The target is a DUF4242 domain-containing protein from Pseudomonadota.

Target sequence: MPTLYYVQGFRAKGRKLEPDVPQAKKTAEAAIAAAERIALTRAGVWAYSADVDVEADTYDEPKVLFSAGTLPEGLLG

Starting nanobody, numbered sequentially rather than by an antibody scheme: QLQLVESGGGLVQAGGSLRLSCTASGRSDAEGWFRQGPGKEREFVALIVVEVGVTYYADSVKGRFTISRDNAKNTLYLQMNSLKSEDTAVYYCAAYDFSPFLNPIRRYWGKGTRVTVSS

Predicted complex (target, then binder):
């Protein structure tokens, strides 16, 4: 079962947060490092992993690897 | 919406090689190959994460099959070497488009291309 790693920042736009396009990373460590850098220039950021069930066309709830700043309501649970 | 078109299937002798292609009409986050043999369920073969090039293979094809992608052409390839009769199947291209948020995953299928390996 493939594990995918992503990092996504959020930009402040008025009272709302605009999501960046998620960026794929090769490892959890790379996603966390990217999130730490992105946190310096974004209102919020998170790094996460997801195990893809390629046969069931779904994935499990993503695991949060790192988060910082302001994130959309409900994102982390 | 996302359209996937496979090509390259055919009849080949055991021990031979084939290269499958799959052209996508748009962007995807990951792409892969599945196959369905006679009387069997569709099974995973290989996956590539488009942006970073990380690959995954089913154990049954490791060392014999290589997945790759030409990002400029939006074209996915499967190089199949050392083919065996058990590799006989319809091969399907698949693409994944992830939400910026958690769910759902959207997966798209091609129509498939038939590979027959004769002994």
């Amino acid at each position: 079962m493939p594990t995918l790693y992503y990092v996504q920042g959020f930009r402040a736009k008025g009272r709302k947060l605009e999501p960046d396009v998620p960026q794929a990373k090769k490892t959890a460590e790379a996603a966390i490092a990217a999130a730490e850098r992105i946190a310096l220039t974004r209102a919020g950021v998170w790094a996460y992993s997801a195990d893809v069930d390629v046969e069931a066309d779904t994935y499990d709830e993503p695991k949060v690897l790192f988060s910082a700043g302001t994130l959309p309501e409900g994102l982390l649970g | 919406q996302l359209q996937l078109v496979e090509s390259g299937g055919g009849l080949v002798q055991a021990g031979g090689s084939l290269r499958l292609s799959c052209t996508a009409s748009g962007r995807s986050d990951a792409e892969g190959w599945f196959r369905q043999g006679p009387g069997k369920e569709r099974e995973f073969v290989a996956l590539i994460v488009v942006e970073v090039g990380v690959t995954y293979y089913a154990d049954s094809v490791k060392g014999r099959f290589t997945i790759s992608r030409d990002n400029a052409k939006n074209t996915l390839y499967l190089q199949m070497n050392s083919l065996k009769s058990e590799d006989t199947a319809v091969y399907y291209c698949a693409a994944y488009d992830f939400s910026p948020f958690l769910n759902p995953i959207r997966r798209y299928w091609g129509k498939g291309t038939r590979v027959t390996v004769s002994s």

Every structure and outcome here comes from comparing computed models of the complex, and none is measured.

Problem: What does Glu51Ala/Leu102Thr/Ile105Leu do to the starting binder?

Solution: Predicted binding is about the same, and the starting design remains the current lead. In it, binder Glu51 hydrogen-bonds to the backbone of target Ala24, Ile105 rests on target Thr58 and Tyr59, and Leu102 grazes that tyrosine. Alanine cannot form a side-chain hydrogen bond, but the variant has no reliable placement on the target, so whether anything compensates is unknown.

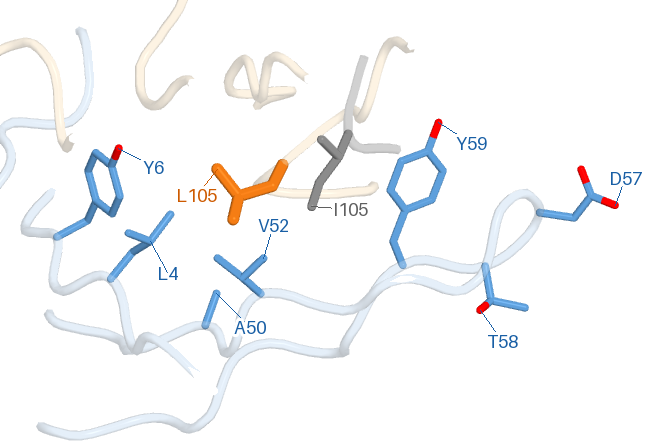
Ile105Leu, with the old side chain gray, the new one orange, and target residues including Thr58 and Tyr59 blue. In every panel, a dashed line is a polar contact in that particular model; a bond that most other predictions lack is treated as absent in the text.

Problem: How does the binder fare with Leu47Arg/Tyr56Phe/Arg107Ile?

Solution: Predicted affinity decreases. In the current lead, Leu47 and Tyr56 lie against target Pro2, while Arg107 hydrogen-bonds to the backbone of target Val54 and forms a salt bridge with target Asp57. The step puts a charge at a nonpolar contact and removes one from a charge pair. Either could be costly, though the new complex is too uncertain to tell.

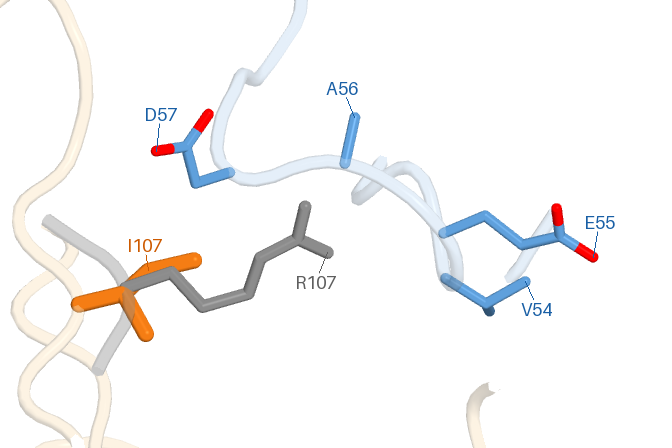
Arg107Ile beside target Val54, Glu55, Ala56 and Asp57.

Problem: What follows from Ala30Ile/Val49Ile/Asn103Arg?

Solution: Predicted binding is stronger, and this becomes the current lead. Binder Ala30 had no steady contact and Val49 only glancing ones, whereas both isoleucines pack against target Leu4. Longer nonpolar side chains plausibly cover this strand residue better. Binder Arg103, like the asparagine, merely brushes target Tyr59. The binder also shifts, bringing its Leu47 and Tyr96 onto target Val54 in place of its Phe44, so no single substitution can take the credit.

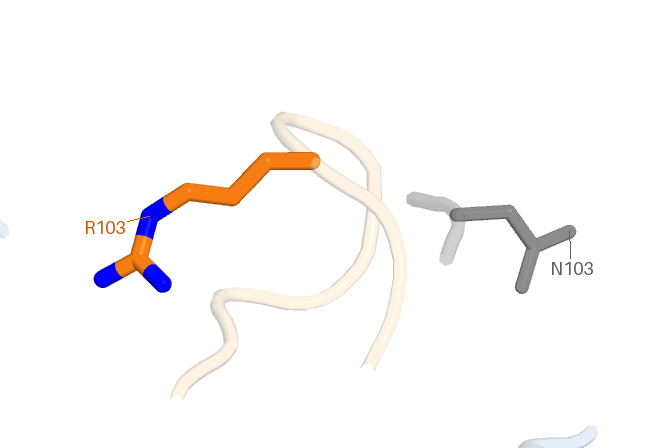
Asn103Arg, with the old binder laid onto the new pose and no target residue near enough to draw.

Problem: What is the effect of Pro100Ile/Pro104Gly/Ile105Lys?

Solution: The step weakens predicted binding and is dropped. In the current lead, Pro100 sits on target Tyr48, Ile105 lies along target Asp57, Thr58 and Tyr59, and Pro104 has no steady partner. Replacing two prolines at once may loosen the binder's loop, but there is no dependable structure in which to check this.

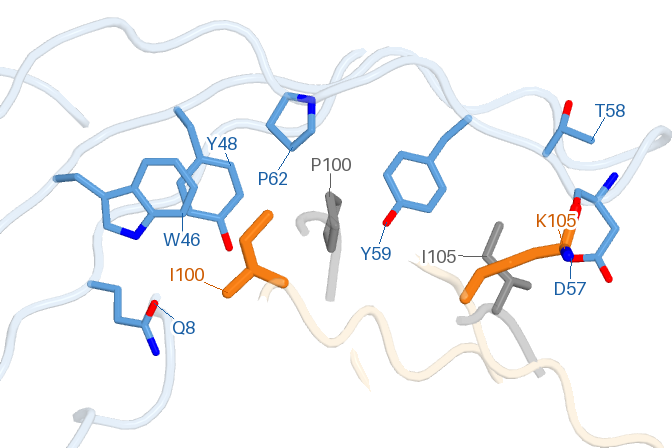
Ile105Lys and Pro100Ile near target Tyr48, Asp57, Thr58 and Tyr59.

Problem: How does Tyr96Ile/Phe101Leu/Pro104Gly compare with the current lead?

Solution: Predicted affinity increases, and all three substitutions are carried forward. Binder Phe101 had only marginal contacts, while Leu101 settles on target Phe10 and Pro19, suggesting a better fit to that nonpolar patch. Binder Ile96 still packs against target Val54, though without the tyrosine's hydrogen bond, and Gly104 skims target Tyr59. Elsewhere, binder Asp29 and Phe98 engage target Tyr6, and Pro100 reaches target Pro62, so the benefit may be spread out.

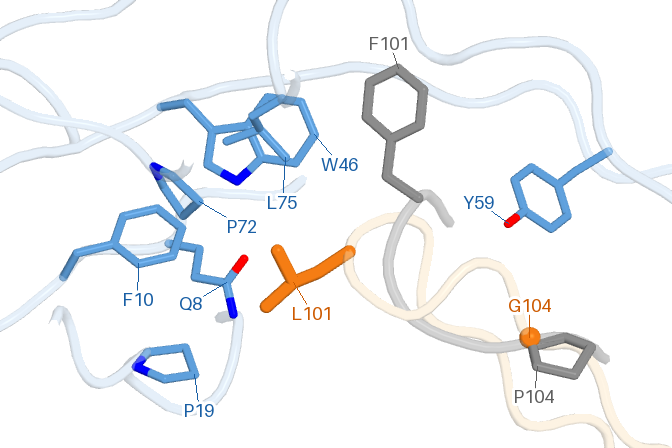
Phe101Leu and Pro104Gly with target Phe10, Pro19, Trp46 and Tyr59.

Problem: What happens with Ser28Ala/Glu31Met/Pro100Ile?

Solution: Predicted binding is weaker. Binder positions 28 and 31 make no lasting target contact before or after. Ile100 keeps the proline's contacts with target Tyr48, Tyr59 and Pro62 and adds Trp46, so the contacts do not explain the loss. Proline's rigid ring may help shape the loop.

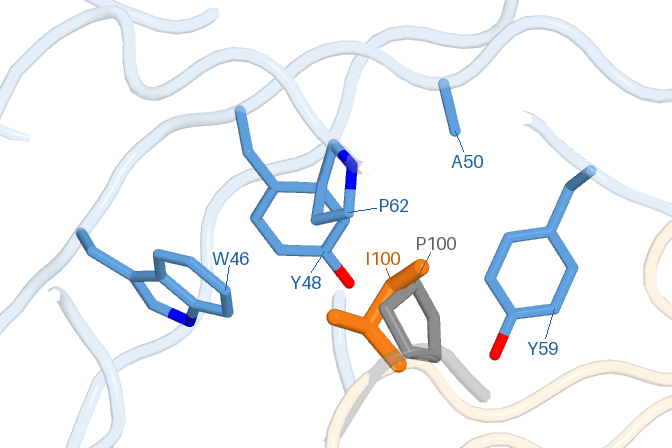
Pro100Ile among target Trp46, Tyr48, Tyr59 and Pro62.

Problem: Which way does Leu47Tyr/Val54Trp/Pro100Asp move predicted affinity?

Solution: It decreases sharply, and the model cannot place the binder with confidence. In the current lead, Leu47 touches target Pro2 and Val54, and the binder's own Val54 leans on target Lys26. Bulky aromatic rings may crowd these sites, while Asp100 would bring a charge to the target tyrosines that the proline covers.

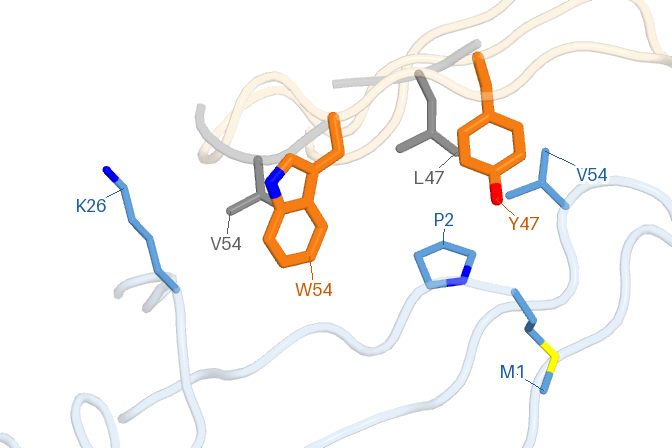
Leu47Tyr and Val54Trp with target Met1, Pro2, Lys26 and Val54.

Problem: What comes of Val54Glu/Tyr56Arg?

Solution: Predicted binding is much weaker. Binder Glu54 might be expected to pair with target Lys26, yet it hardly reaches the lysine that valine packed against. Arg56 loses the tyrosine's contact with target Pro2, and binder Glu51 comes off target Gln23. These sites appear to favor close packing over added charge.

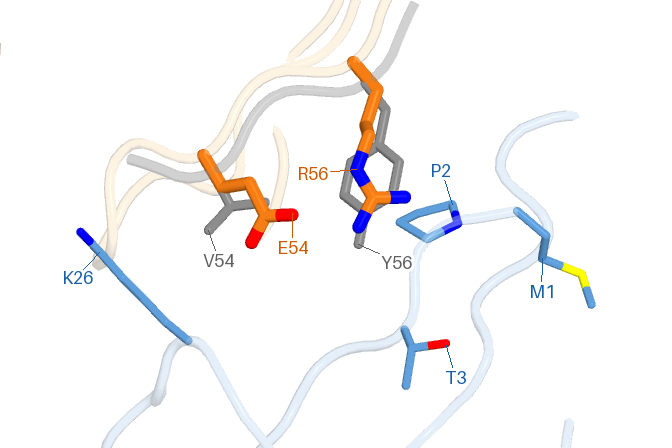
Tyr56Arg and Val54Glu near target Pro2, Thr3 and Lys26.

Problem: How does the design respond to Asp29Gly/Arg103Thr?

Solution: There is a large decrease in predicted affinity. Gly29 loses the aspartate's hydrogen bond to target Tyr6, while Thr103 touches target Tyr59 as lightly as arginine did. Binder Phe98, Leu101 and Arg107 also lose packing against target Leu4, Pro19 and Asp57, respectively. The hydrogen bond may help seat the wider interface, although this step does not isolate it.

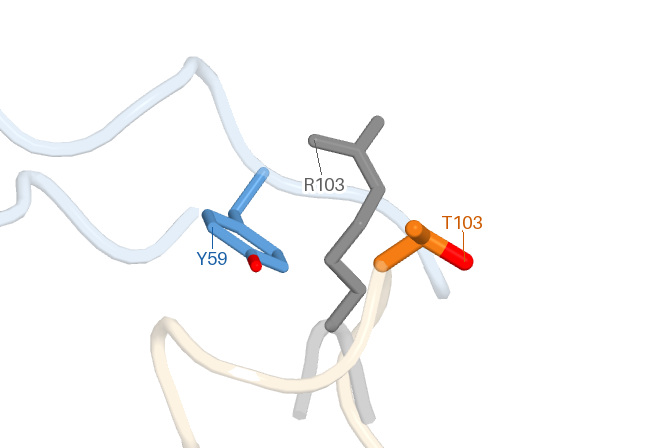
Arg103Thr beside target Tyr59.

Problem: What does Phe98Leu/Arg103Ser/Gly104Lys change?

Solution: Predicted binding becomes far weaker. Binder Phe98 spans target Leu4, Tyr6, Ala50 and Val52, but leucine reaches only the last, suggesting that this strand surface suits a broad ring. Ser103 and Lys104 make only faint contacts, and binder Leu101 leaves target Phe10 and Pro19. New hydrogen bonds to target Tyr59 and Ala56 do not make up the difference.

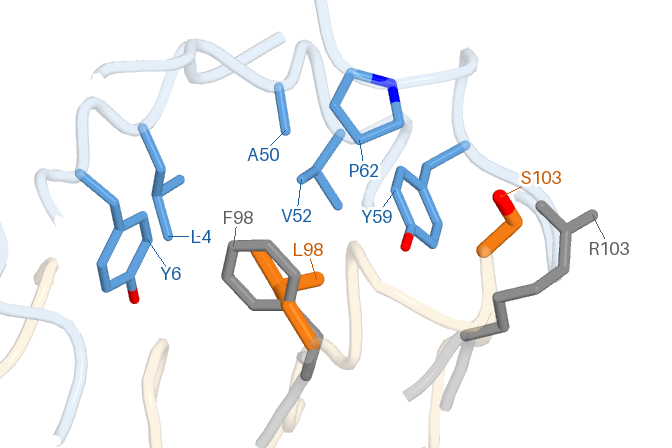
Phe98Leu and Arg103Ser with target Leu4, Tyr6, Val52 and Tyr59.

Problem: What is the result of Glu51Gly/Ile96Thr/Arg107Ile?

Solution: Predicted affinity decreases greatly, with no trustworthy arrangement of the complex. The step removes the binder side chains that bond to the backbones of target Ala24 and Val54 and pair with target Asp57. It also puts a polar threonine where isoleucine covered target Val54. Since an earlier step lost binder Glu51 with little change, the other two substitutions are tentatively the likelier causes.

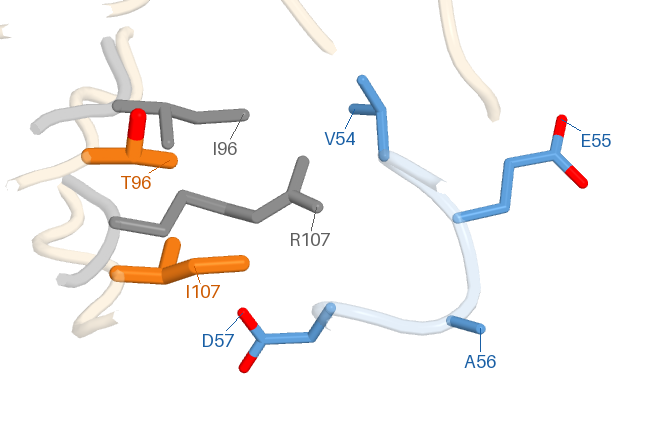
Arg107Ile and Ile96Thr by the target loop from Val54 to Asp57.

Problem: How does Val52Ile/Asp97Gln/Arg106Tyr turn out?

Solution: The variant has much weaker predicted binding. Binder Ile52 keeps target Ala24 and Lys26 but loses Lys25. Positions 97 and 106 have no steady target contact in either form, yet binder Phe98 moves from target Leu4 and Val52 to Tyr48. Removing two charged residues may reshape the binder's loop indirectly.

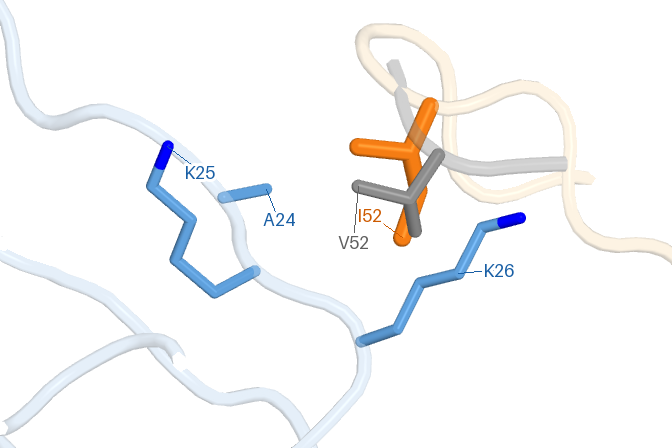
Val52Ile against target Ala24, Lys25 and Lys26.

Problem: What does Leu47Lys/Ile49Val do?

Solution: Predicted affinity decreases steeply, and the binder's position becomes uncertain. Lysine brings a charge to where leucine met target Pro2 and Val54, and valine shortens the side chain that reached target Leu4. Arginine, tyrosine and lysine at binder position 47 have each accompanied weaker predicted binding, which suggests a preference for leucine, though none is tested alone.

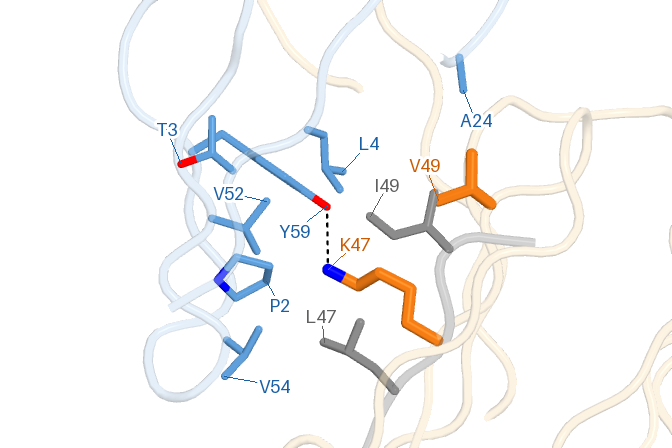
Leu47Lys and Ile49Val near target Pro2, Leu4 and Val54.

Problem: How does the binder fare with Gly104Glu/Ile105Lys?

Solution: Predicted binding is much stronger, making this the current lead. Where isoleucine only packed, Lys105 hydrogen-bonds to the backbones of target Asp53, Ala56 and Thr58 and forms a salt bridge with Asp60, while still lying against Tyr59. Its positive tip seems well matched to this acidic loop and its carbonyl oxygens. Glu104 only grazes target Tyr59, which binder Arg103 now packs against, and binder Phe98 trades target Tyr6 for Asp60. Lys105 earlier accompanied weaker predicted binding in a design lacking Pro100, so its value probably depends on the surrounding loop.

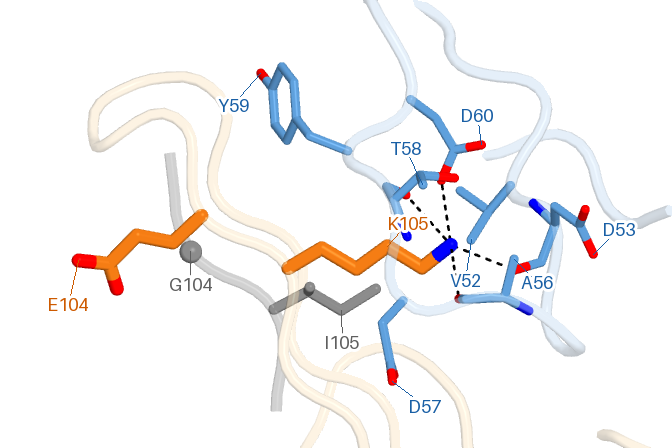
Ile105Lys and Gly104Glu with target Asp53, Ala56, Thr58, Tyr59 and Asp60.

Problem: What follows from Tyr56Phe/Lys105Ser?

Solution: Predicted affinity decreases. Binder Phe56 preserves the contact with target Pro2. Ser105 still meets target Tyr59 but lacks the lysine's hydrogen bonds and salt bridge, so this short, uncharged side chain is the more probable cause.

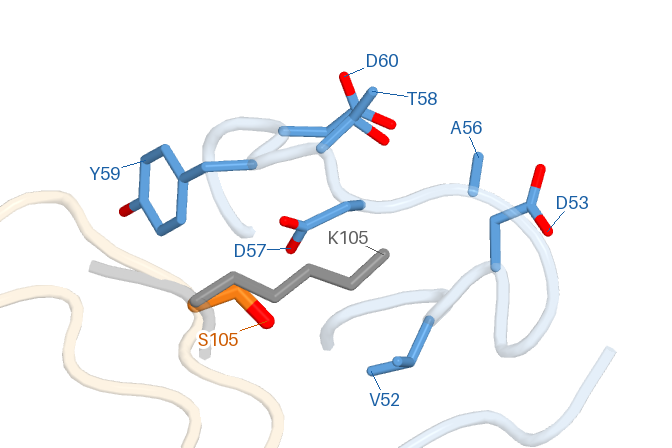
Lys105Ser beside target Asp53, Ala56, Thr58, Tyr59 and Asp60.

Problem: What happens with Ile30Val/Arg103Lys/Arg107Tyr?

Solution: Predicted binding is far weaker. Binder Val30 retains target Leu4 but loses target Val52. Lys103 stays on target Tyr59 without the arginine's salt bridge to Glu61. Tyr107 bonds to the backbones of target Asp53, Val54 and Ala56, but gives up the salt bridge to Asp57. The added hydrogen bonds apparently cannot offset the lost charge pairs and packing.

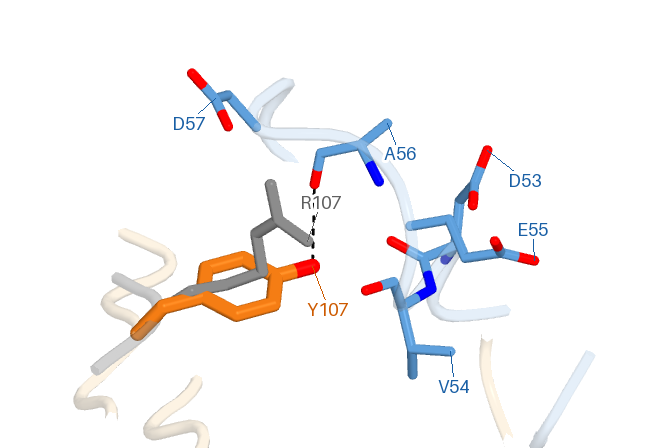
Arg107Tyr alongside target Asp53, Val54, Ala56 and Asp57.

Problem: What is the effect of Phe98Leu/Arg103Gly/Lys105Ile?

Solution: Predicted affinity decreases by a wide margin. Leu98 touches only target Val52, where phenylalanine reached Leu4, Ala50, Tyr59 and Asp60. Gly103 has no steady contact, and Ile105 keeps only target Tyr59. Aromatic packing, hydrogen bonds and the salt bridges to target Asp60 and Glu61 vanish together, and each loss may contribute.

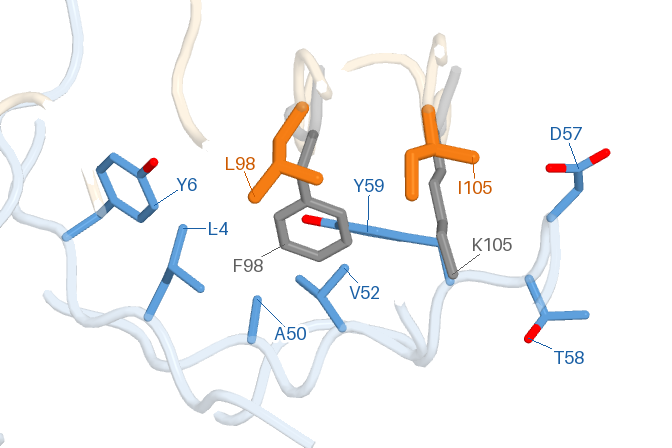
Lys105Ile and Phe98Leu with target Leu4, Ala50, Val52 and Tyr59.

The best design overall carries Ala30Ile/Val49Ile/Tyr96Ile/Phe101Leu/Asn103Arg/Pro104Glu/Ile105Lys. Its interface is confidently modelled, and its predicted binding is much stronger than the starting nanobody's.

Final sequence: QLQLVESGGGLVQAGGSLRLSCTASGRSDIEGWFRQGPGKEREFVALIIVEVGVTYYADSVKGRFTISRDNAKNTLYLQMNSLKSEDTAVYYCAAIDFSPLLREKRRYWGKGTRVTVSS

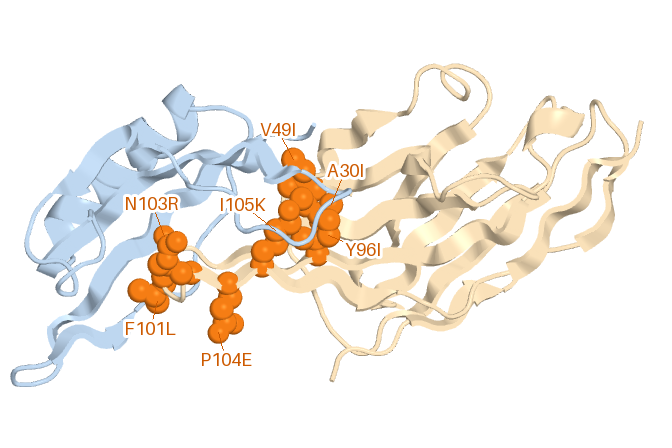
The final complex, with the target pale blue, the binder pale orange, and side chains that differ from the start as orange spheres.

Against this target, the predictions favor positive side chains facing the acidic stretch from target Asp53 to Glu61. Binder Lys105, Arg107 and Arg103 pair with target Asp60, Asp57 and Glu61, respectively, and the first two also bond to the target's backbone.

They also favor fitted nonpolar packing: binder Phe98 across the strands, Ile30 and Ile49 on target Leu4, binder Leu47 and Ile96 on target Val54, binder Pro100 on target Trp46 and Tyr48, and binder Leu101 on target Phe10 and Pro19. Around these, binder Val52 and Val54 cover target Lys26, an aromatic ring at binder position 56 meets target Pro2, and binder Asp29 bonds to target Tyr6.

Because the substitutions come in groups, individual preferences remain inferences. The predictions nonetheless argue against charge or bulk at binder positions 47 and 54, replacing Pro100, shrinking Phe98, removing Asp29, and stripping the positive charges that face the target's acidic loop.